# Editing a nanobody against the UPF0235 protein BN140_2307

The surface this nanobody covers is formed by two helices and their adjoining loops on BN140_2307, a UPF0235 protein from Methanomicrobiales. It combines charged and hydrophobic side chains with exposed backbone.

Target sequence: MESYADAVTETGSGVTILLDVTAGARRTSFPAGYNEWRKSIRCQVAAPAVDGKANRAIIDLIAETFGVSRADVSIISGHTSTSKTVAISGLSKPEILKLLSASGA

Starting nanobody: DVQLQASGGGSVQAGGSLRLSCVASQNISEFKWMGWYRQVPGSQRERVALIGGDFVLFAGSVEGRFTISRDNAKNSIYLQMNNLKPEDSAVYYCRALKKEPYWGQGTQVTVSS

A model of the two together, with the target as the first chain:
Amino acid sequence: MESYADAVTETGSGVTILLDVTAGARRTSFPAGYNEWRKSIRCQVAAPAVDGKANRAIIDLIAETFGVSRADVSIISGHTSTSKTVAISGLSKPEILKLLSASGA
Amino acid sequence: DVQLQASGGGSVQAGGSLRLSCVASQNISEFKWMGWYRQVPGSQRERVALIGGDFVLFAGSVEGRFTISRDNAKNSIYLQMNNLKPEDSAVYYCRALKKEPYWGQGTQVTVSS
């Protein structure tokens, strides 16, 4: 029923993904639902929103979810915001959607 | 730390097959993601195949021709390469991923027309 496709944009070297982040959550979870208002994928990290800890946790979680190195993942906007854009190099949008579908089951 | 040894490369004519093996020094069940990458001189290393649990992912250029498998008892992953094309010629590397990537040394695959 729900499709993550509107949160994922092809780039020349990979994709960007829009995230709706909850820092300091009771547990780490991704994907953790979809925000249809913002067309973003919910992401929960236990790390607090302090001294870049949440951002490092997001990078780790994204890298693990998509089977890429941390070096392939960067936050390109929203460093101090719950609304973040993450770039992932080396994967296409269809590959990202396949991986999201496998994780969401 | 983690040692990965890739083997099975060689020379083959177009249309032929090769099977690559990658053996790890520790229990491969400890790695969520393993896979194969290749590099042609003058180009970046590119992903060929990824395996994690029951999930597999292939580069579009090899889909339908290559298969990947995992044998935890032998601490190994394999890449079966069928219907090989000259464009598949490259050095093939296996990779295991935890927080950081661990790379094997490459094995050369050469496909002649």
């Amino acid at each position: 029923m729900e499709s993550y496709a509107d949160a994922v944009t092809e780039t020349g070297s990979g994709v960007t993904i829009l995230l709706d982040v909850t820092a300091g959550a009771r547990r780490t979870s991704f994907p953790a639902g979809y925000n249809e208002w913002r067309k973003s994928i919910r992401c929960q990290v236990a790390a607090p929103a302090v001294d870049g800890k949440a951002n490092r946790a997001i990078i780790d979680l994204i890298a693990e979810t998509f089977g890429v190195s941390r070096a392939d993942v960067s936050i390109i906007s929203g460093h101090t915001s719950t609304s973040k854009t993450v770039a992932i190099s080396g994967l296409s949008k269809p590959e990202i959607l396949k991986l999201l579908s496998a994780s969401g089951a | 730390d983690v040692q990965l040894q890739a083997s099975g490369g060689g020379s083959v004519q177009a249309g032929g097959s090769l099977r690559l093996s990658c053996v790890a020094s520790q229990n491969i069940s400890e790695f969520k993601w393993m896979g194969w990458y290749r590099q042609v001189p003058g180009s970046q290393r590119e992903r060929v195949a990824l395996i994690g649990g029951d999930f597999v992912l292939f580069a579009g250029s090899v889909e339908g021709r290559f298969t990947i498998s995992r044998d935890n008892a032998k601490n190994s992953i394999y890449l079966q390469m069928n219907n090989l094309k000259p464009e598949d010629s490259a050095v093939y590397y296996c990779r295991a991923l935890k927080k950081e990537p661990y790379w094997g040394q490459g094995t050369q695959v050469t496909v002649s027309s």

Residues are numbered sequentially along each chain, without an antibody numbering scheme. All structures and changes in binding described here are computed, not measured.

At the start, the binder's W33 and R95 hydrogen-bond to the backbone of target E64 and G67, respectively, and its R47 to that of target G90. Binder F55 and L57 lie against the helix carrying target L99. Each mutant is compared with the parent, meaning the best design so far.

## 1. Were the binder to carry E100T, how would it fare?

Likely on par with the parent, which stays. In CDR3, E100 only grazes target R70, and threonine makes no lasting contact, though binder P101 now rests against target S69. The glutamate's charge seems to contribute little.

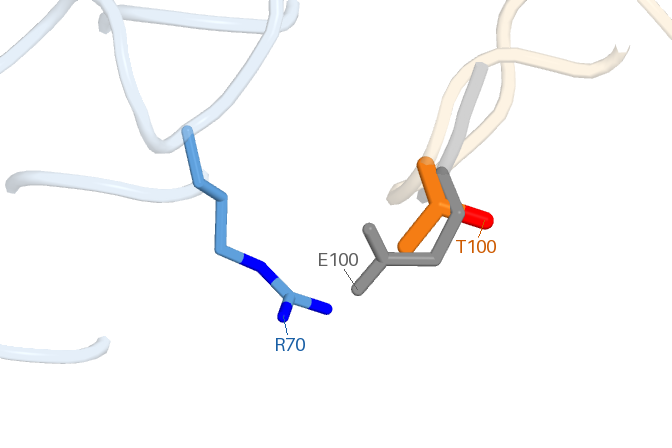
E100T near target R70, with the old side chain gray, the new one orange and target residues blue. The close-ups each come from a single predicted structure, whose polar contacts are dashed; only those that persist from model to model count as bonds in the text.

## 2. How does G52P affect the favourability of binding?

Predicted favourability drops sharply, and the edit is discarded. G52 in CDR2 has no steady target contact, yet the mutant cannot be placed with confidence. Proline restricts the backbone, which may be awkward in this parent; the contacts offer no explanation.

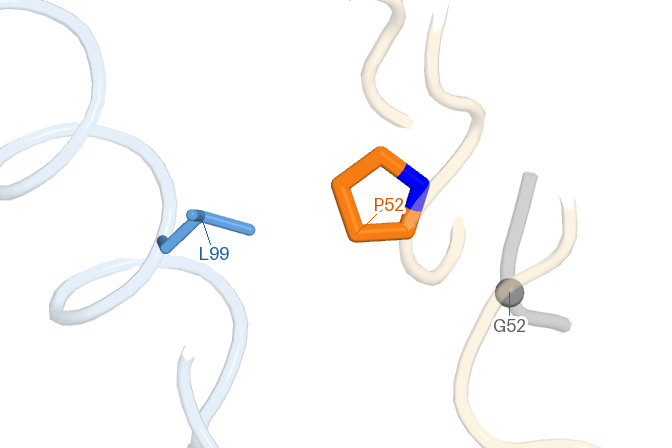
G52P near target L99.

## 3. Is K98G positive, negative or null for affinity?

Strongly negative, by prediction, so the parent stands. The binder's K98, in CDR3, makes no lasting contact with the target, but glycine leaves no reliable binding mode. Added flexibility might unsettle the loop.

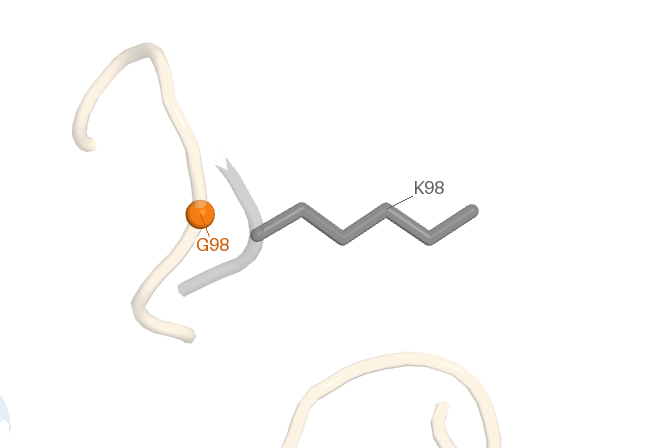
K98G in the binder, with no target residue close enough to draw.

## 4. Is L50P expected to increase affinity?

No, little change is expected, and the parent is kept. L50 in CDR2 brushes target F66 and G67, whereas proline has no steady partner. Binder W33 gains packing on target F66, while binder R47 and F55 lose theirs on target L91 and L99, respectively. These changes may roughly cancel.

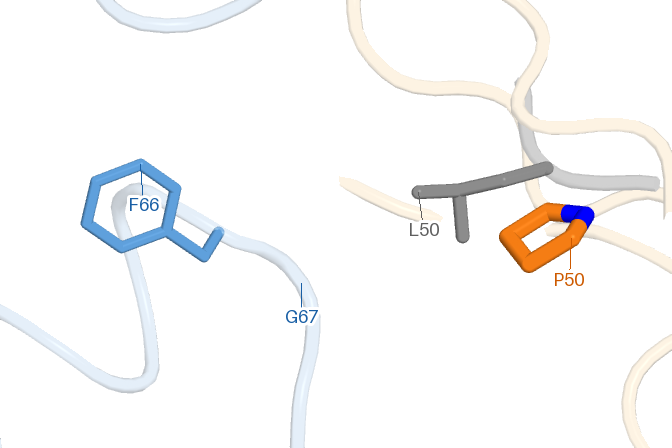
L50P beside target F66 and G67.

## 5. Does L57R make the binder less effective?

Yes, it is predicted to bind far less well, and leucine stays. L57 in CDR2 lies against target E95 and L99; with arginine, no convincing complex emerges. Although the target's glutamate could offer a salt bridge, a long, charged side chain probably suits this partly hydrophobic spot poorly.

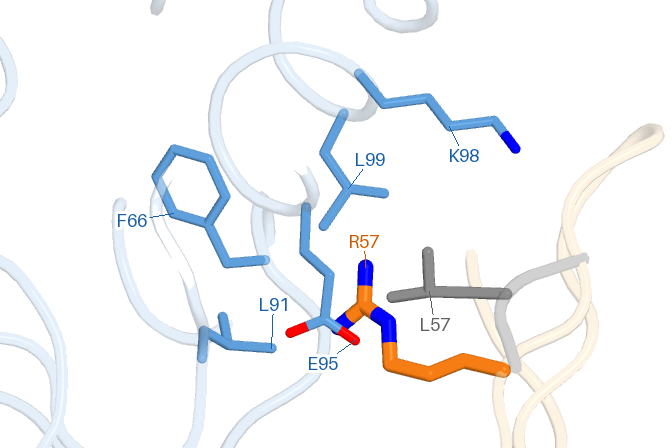
L57R among target L91, E95, K98 and L99.

## 6. How would a binder carrying K32R and P101S fare?

Likely better, and this mutant becomes the parent. The binder shifts on the target. In CDR1, K32 lay against target E64, whereas R32 hydrogen-bonds to the backbone of target F30 and L99 and touches A102. In CDR3, P101 only skimmed target S69, whereas S101 hydrogen-bonds to target E64 through both backbone and side chain.

Binder W33 moves its backbone partner from target E64 to T65, binder L97 settles against T65, and binder R95 loses its bond to target G67. Arginine can bridge several carbonyls, and serine supplies a hydroxyl and backbone NH that proline lacks. Both plausibly help, but their shares cannot be separated.

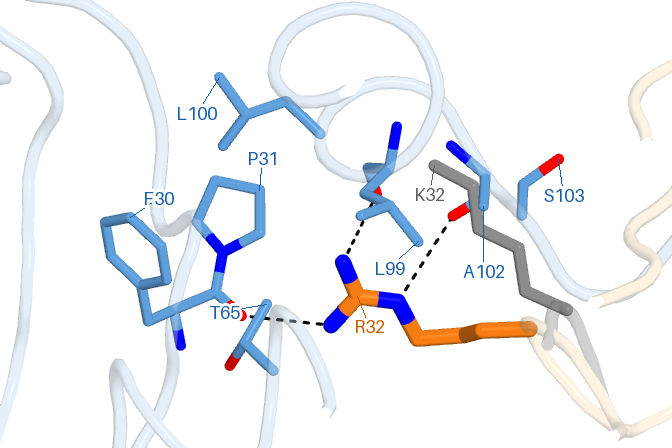
K32R near target F30, L99 and A102, with the two binders superimposed.

## 7. What does E30A do to the favourability of binding?

It falls steeply in the prediction, so glutamate is retained. E30 in CDR1 makes only glancing contact with target G104, yet the alanine mutant finds no dependable position. So faint a contact does not account for the loss.

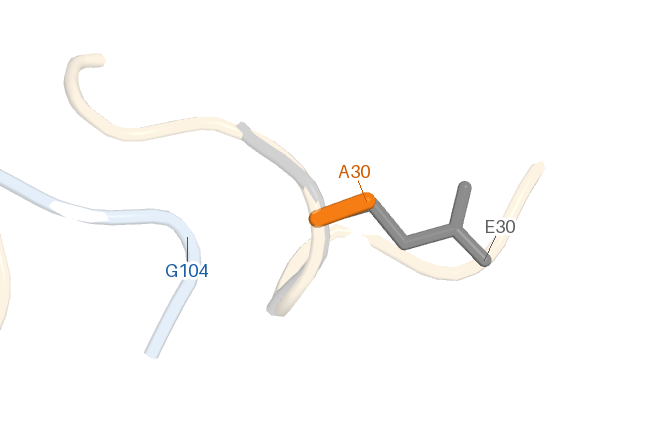
E30A near target G104.

## 8. Do S29D and F55L together rate as positive, negative or null?

Strongly negative for predicted affinity, and neither is kept. S29 in CDR1 forms a backbone-to-backbone hydrogen bond with target A105, while F55 in CDR2 covers target K98, L99 and A102. The mutant has no trustworthy placement. Aspartate could disturb the backbone pairing, or leucine could cover too little surface.

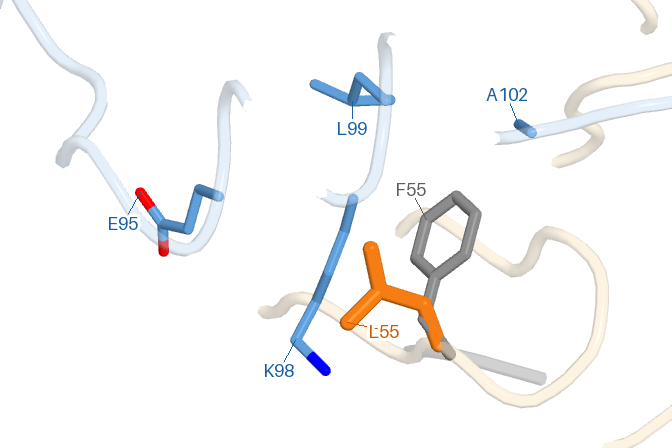
F55L beside target E95, K98, L99 and A102.

## 9. Should F31L with R32G raise affinity?

No, a large decrease is expected, and the parent remains. In CDR1, F31 just reaches target S103 and G104, while R32 bonds to the backbone of target F30 and L99. No confident complex is found. Losing arginine's hydrogen bonds is the more obvious suspect, though F31L may contribute.

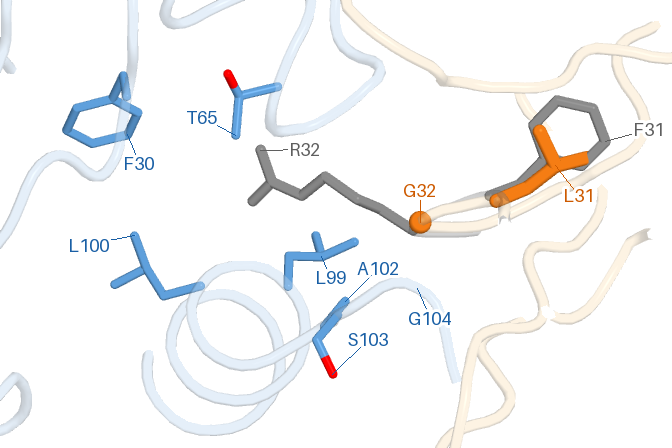
R32G and F31L near target F30, L99, A102, S103 and G104.

## 10. Does L57I leave the binder less effective?

No, it is predicted to be more effective, and isoleucine is carried forward. Both side chains rest on target E95 and L99, so the contacts do not explain the gain. Isoleucine stays hydrophobic but branches nearer the backbone, perhaps fitting more snugly or steadying CDR2.

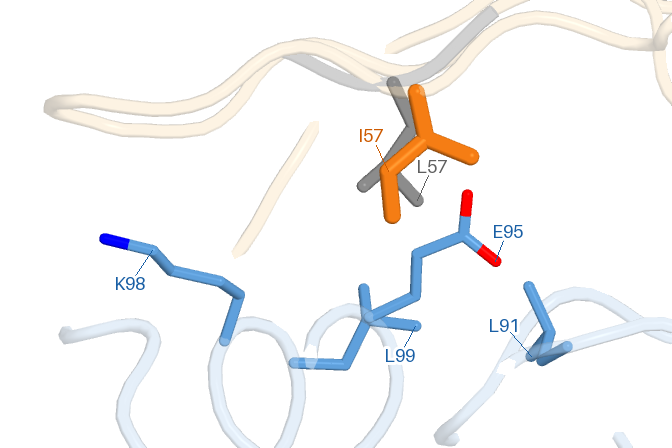
L57I among target L91, E95, K98 and L99.

## 11. With E30D, how would the binder compare with its parent?

Probably about level, so E30 stays. Either acid in this CDR1 position only brushes target G104 and A105. Set beside E30A, this suggests that the carboxylate matters more than the side chain's length.

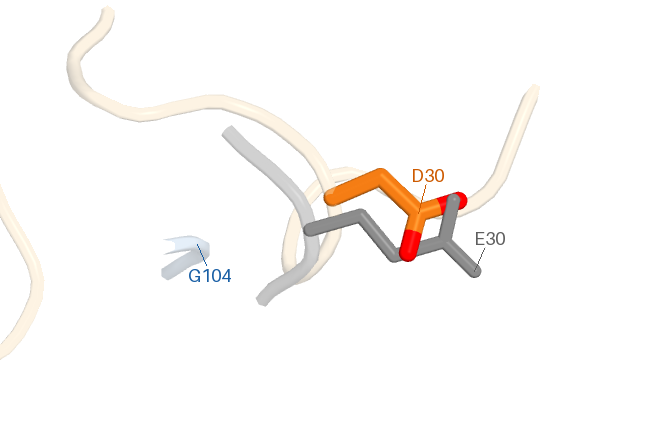
E30D near target G104.

## 12. How do F55G and I57L affect the favourability of binding?

Computed favourability goes far down, and both are dropped. In CDR2, F55 covers target K98, L99 and A102, and I57 meets target E95 and L99. The mutant has no reliable binding mode. Leucine served at position 57 in earlier parents, so removing the side chain at 55 probably does more of the harm.

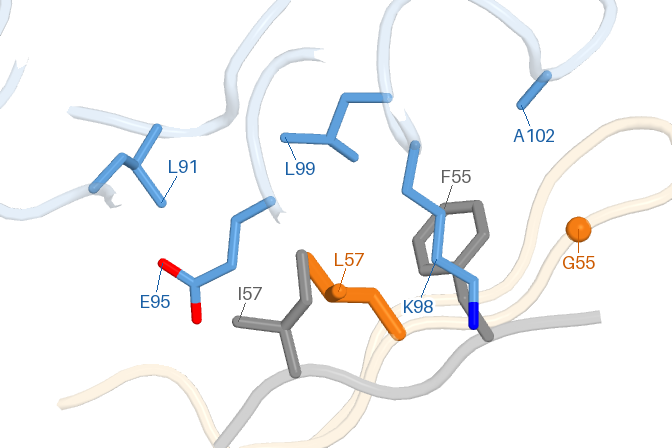
I57L and F55G beside target E95, K98, L99 and A102.

## 13. Is F55E with L97W positive, negative or null for affinity?

Very negative, most likely, so the parent is unchanged. F55 lies over target K98, L99 and A102, and L97 in CDR3 against target T65. The mutant cannot be placed confidently. Glutamate puts charge beside hydrophobic residues, and tryptophan may be too bulky; either could be responsible.

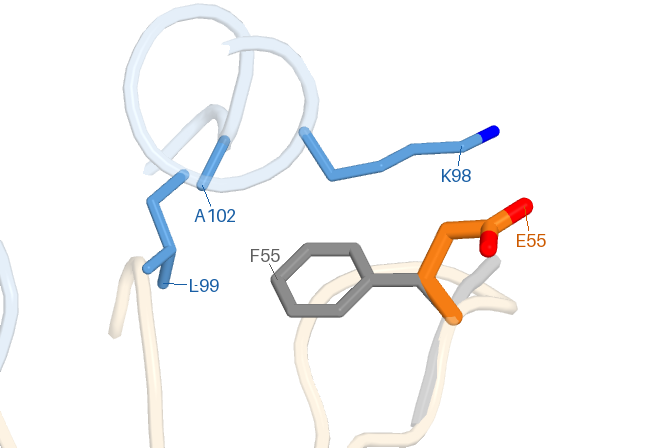
F55E beside target K98, L99 and A102.

## 14. Are E30Y and S101V expected to increase affinity?

No, a steep decrease is expected, and neither is adopted. Binder E30 skims target G104 and A105, while binder S101 bonds to and packs against target E64. No convincing complex remains. The edits remove both a carboxylate and a hydroxyl, so the cause is ambiguous.

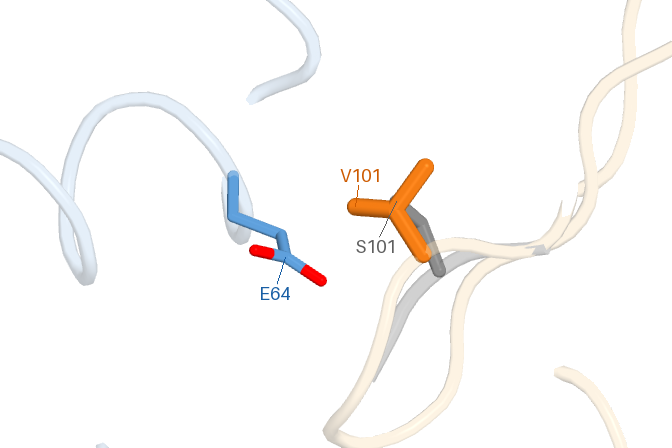
S101V beside target E64.

## 15. Does S101A render the binder less effective?

Yes, much less effective by prediction, and serine stays. Alanine keeps the backbone NH but lacks the hydroxyl, and the mutant has no dependable placement. This points to serine's side-chain bond with target E64 as an anchor in the shifted arrangement, and could also explain the preceding result.

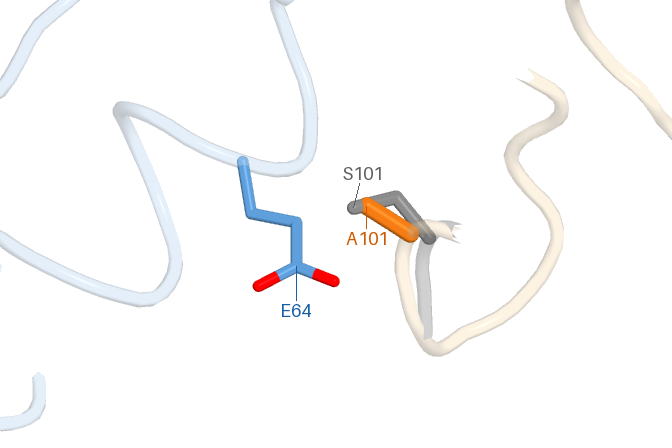
S101A beside target E64.

## 16. Were the current parent to carry G52P, how would it fare?

Likely better, and the mutant becomes the new parent. Glycine has no steady contact, whereas proline's ring sits against target L99. Binder F55 leaves target L99 and A102 and gains E95. Binder L97 picks up target E64, and binder R47 loses its packing on target L91.

The same edit was strongly disfavoured in the starting design. K32R, P101S and L57I have arrived since, and the shifted binder may now present proline where it fits.

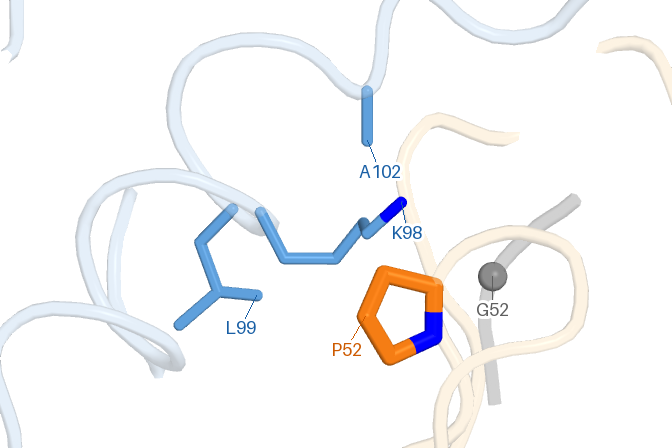
G52P near target K98, L99 and A102.

## 17. How does F55T affect the favourability of binding?

It is essentially unaffected in the prediction, and phenylalanine is retained. F55 touches target E95 and K98, threonine only K98. Binder V56 gains a backbone hydrogen bond to that lysine, binder I57 packs against it, and binder R47 regains target L91. These gains may compensate, and with P52 covering target L99, the aromatic ring seems dispensable.

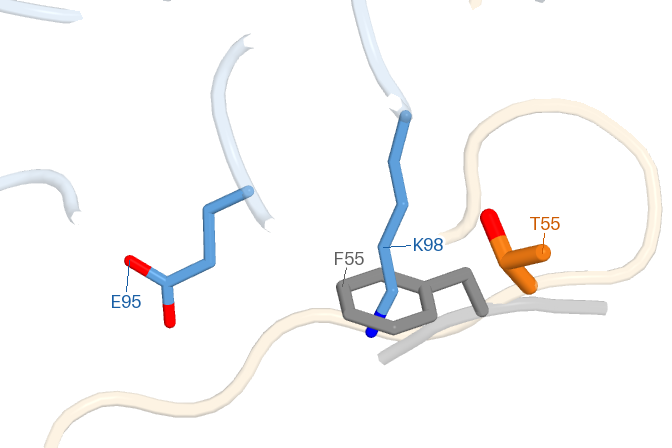
F55T beside target E95 and K98.

## 18. Do I57T and L97D rate as positive, negative or null?

Heavily negative for predicted affinity, so both are discarded. Binder I57 rests on target E95 and L99, and binder L97 on target E64 and T65. The mutant yields no confident complex. Threonine is less hydrophobic than isoleucine, and aspartate could repel target E64, but neither effect is isolated.

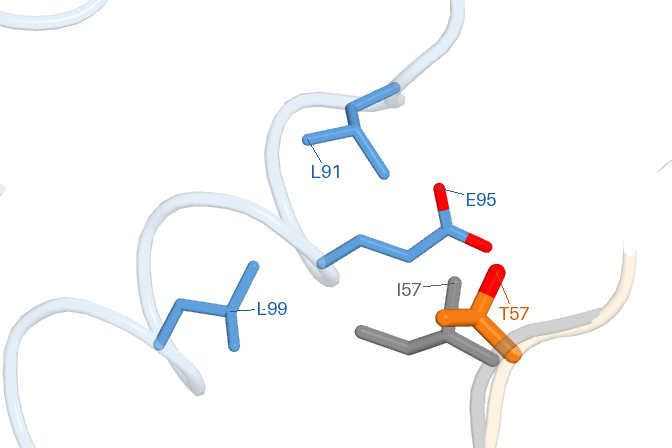
I57T among target L91, E95 and L99.

## 19. Is R95K expected to increase affinity?

No, essentially no change is expected, and the parent stays. R95 in CDR3 now only grazes target E64 and G67, and lysine makes no lasting contact. With its original hydrogen bond already gone, arginine apparently has little to lose.

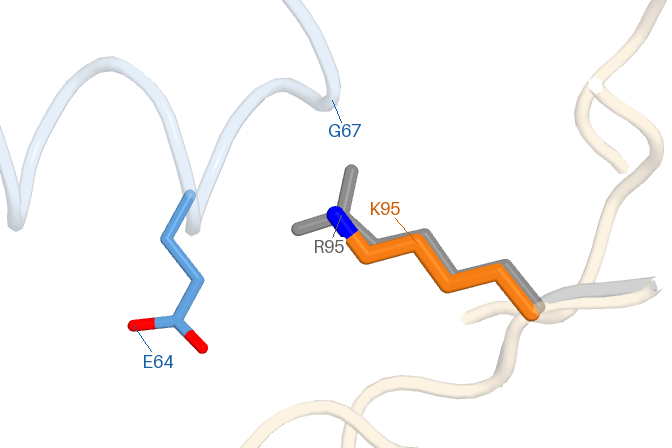
R95K near target E64 and G67.

## What does this target want from a binder?

The best design is the mutant from trial 16, carrying K32R, G52P, L57I and P101S. It is predicted to bind far better than the starting nanobody, with a confidently modelled interface.

Final nanobody: DVQLQASGGGSVQAGGSLRLSCVASQNISEFRWMGWYRQVPGSQRERVALIPGDFVIFAGSVEGRFTISRDNAKNSIYLQMNNLKPEDSAVYYCRALKKESYWGQGTQVTVSS

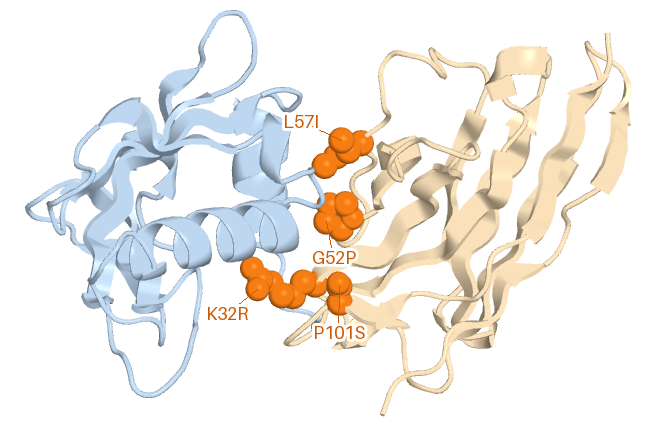
The final complex, with the target pale blue, the binder pale orange and side chains that differ from the start as orange spheres.

The predictions favour hydrogen bonds to the target's exposed backbone. Binder S29 pairs with target A105, R32 with target F30, W33 with target T65, Y37 with target G67, and R47 with target G90. Target E64 is best met by a small hydroxyl donor, serine at binder position 101, with binder L97 packed alongside.

Around target L99, they favour hydrophobic cover from binder W33, I57 and P52, though proline helps only in the later parent. With that proline present, binder position 55 accepts phenylalanine or threonine against target K98.

They also favour keeping an acid at binder position 30 and lysine at 98, despite scant contact. The single edits they warn against are arginine at 57, alanine at 30 or 101, and glycine at 98.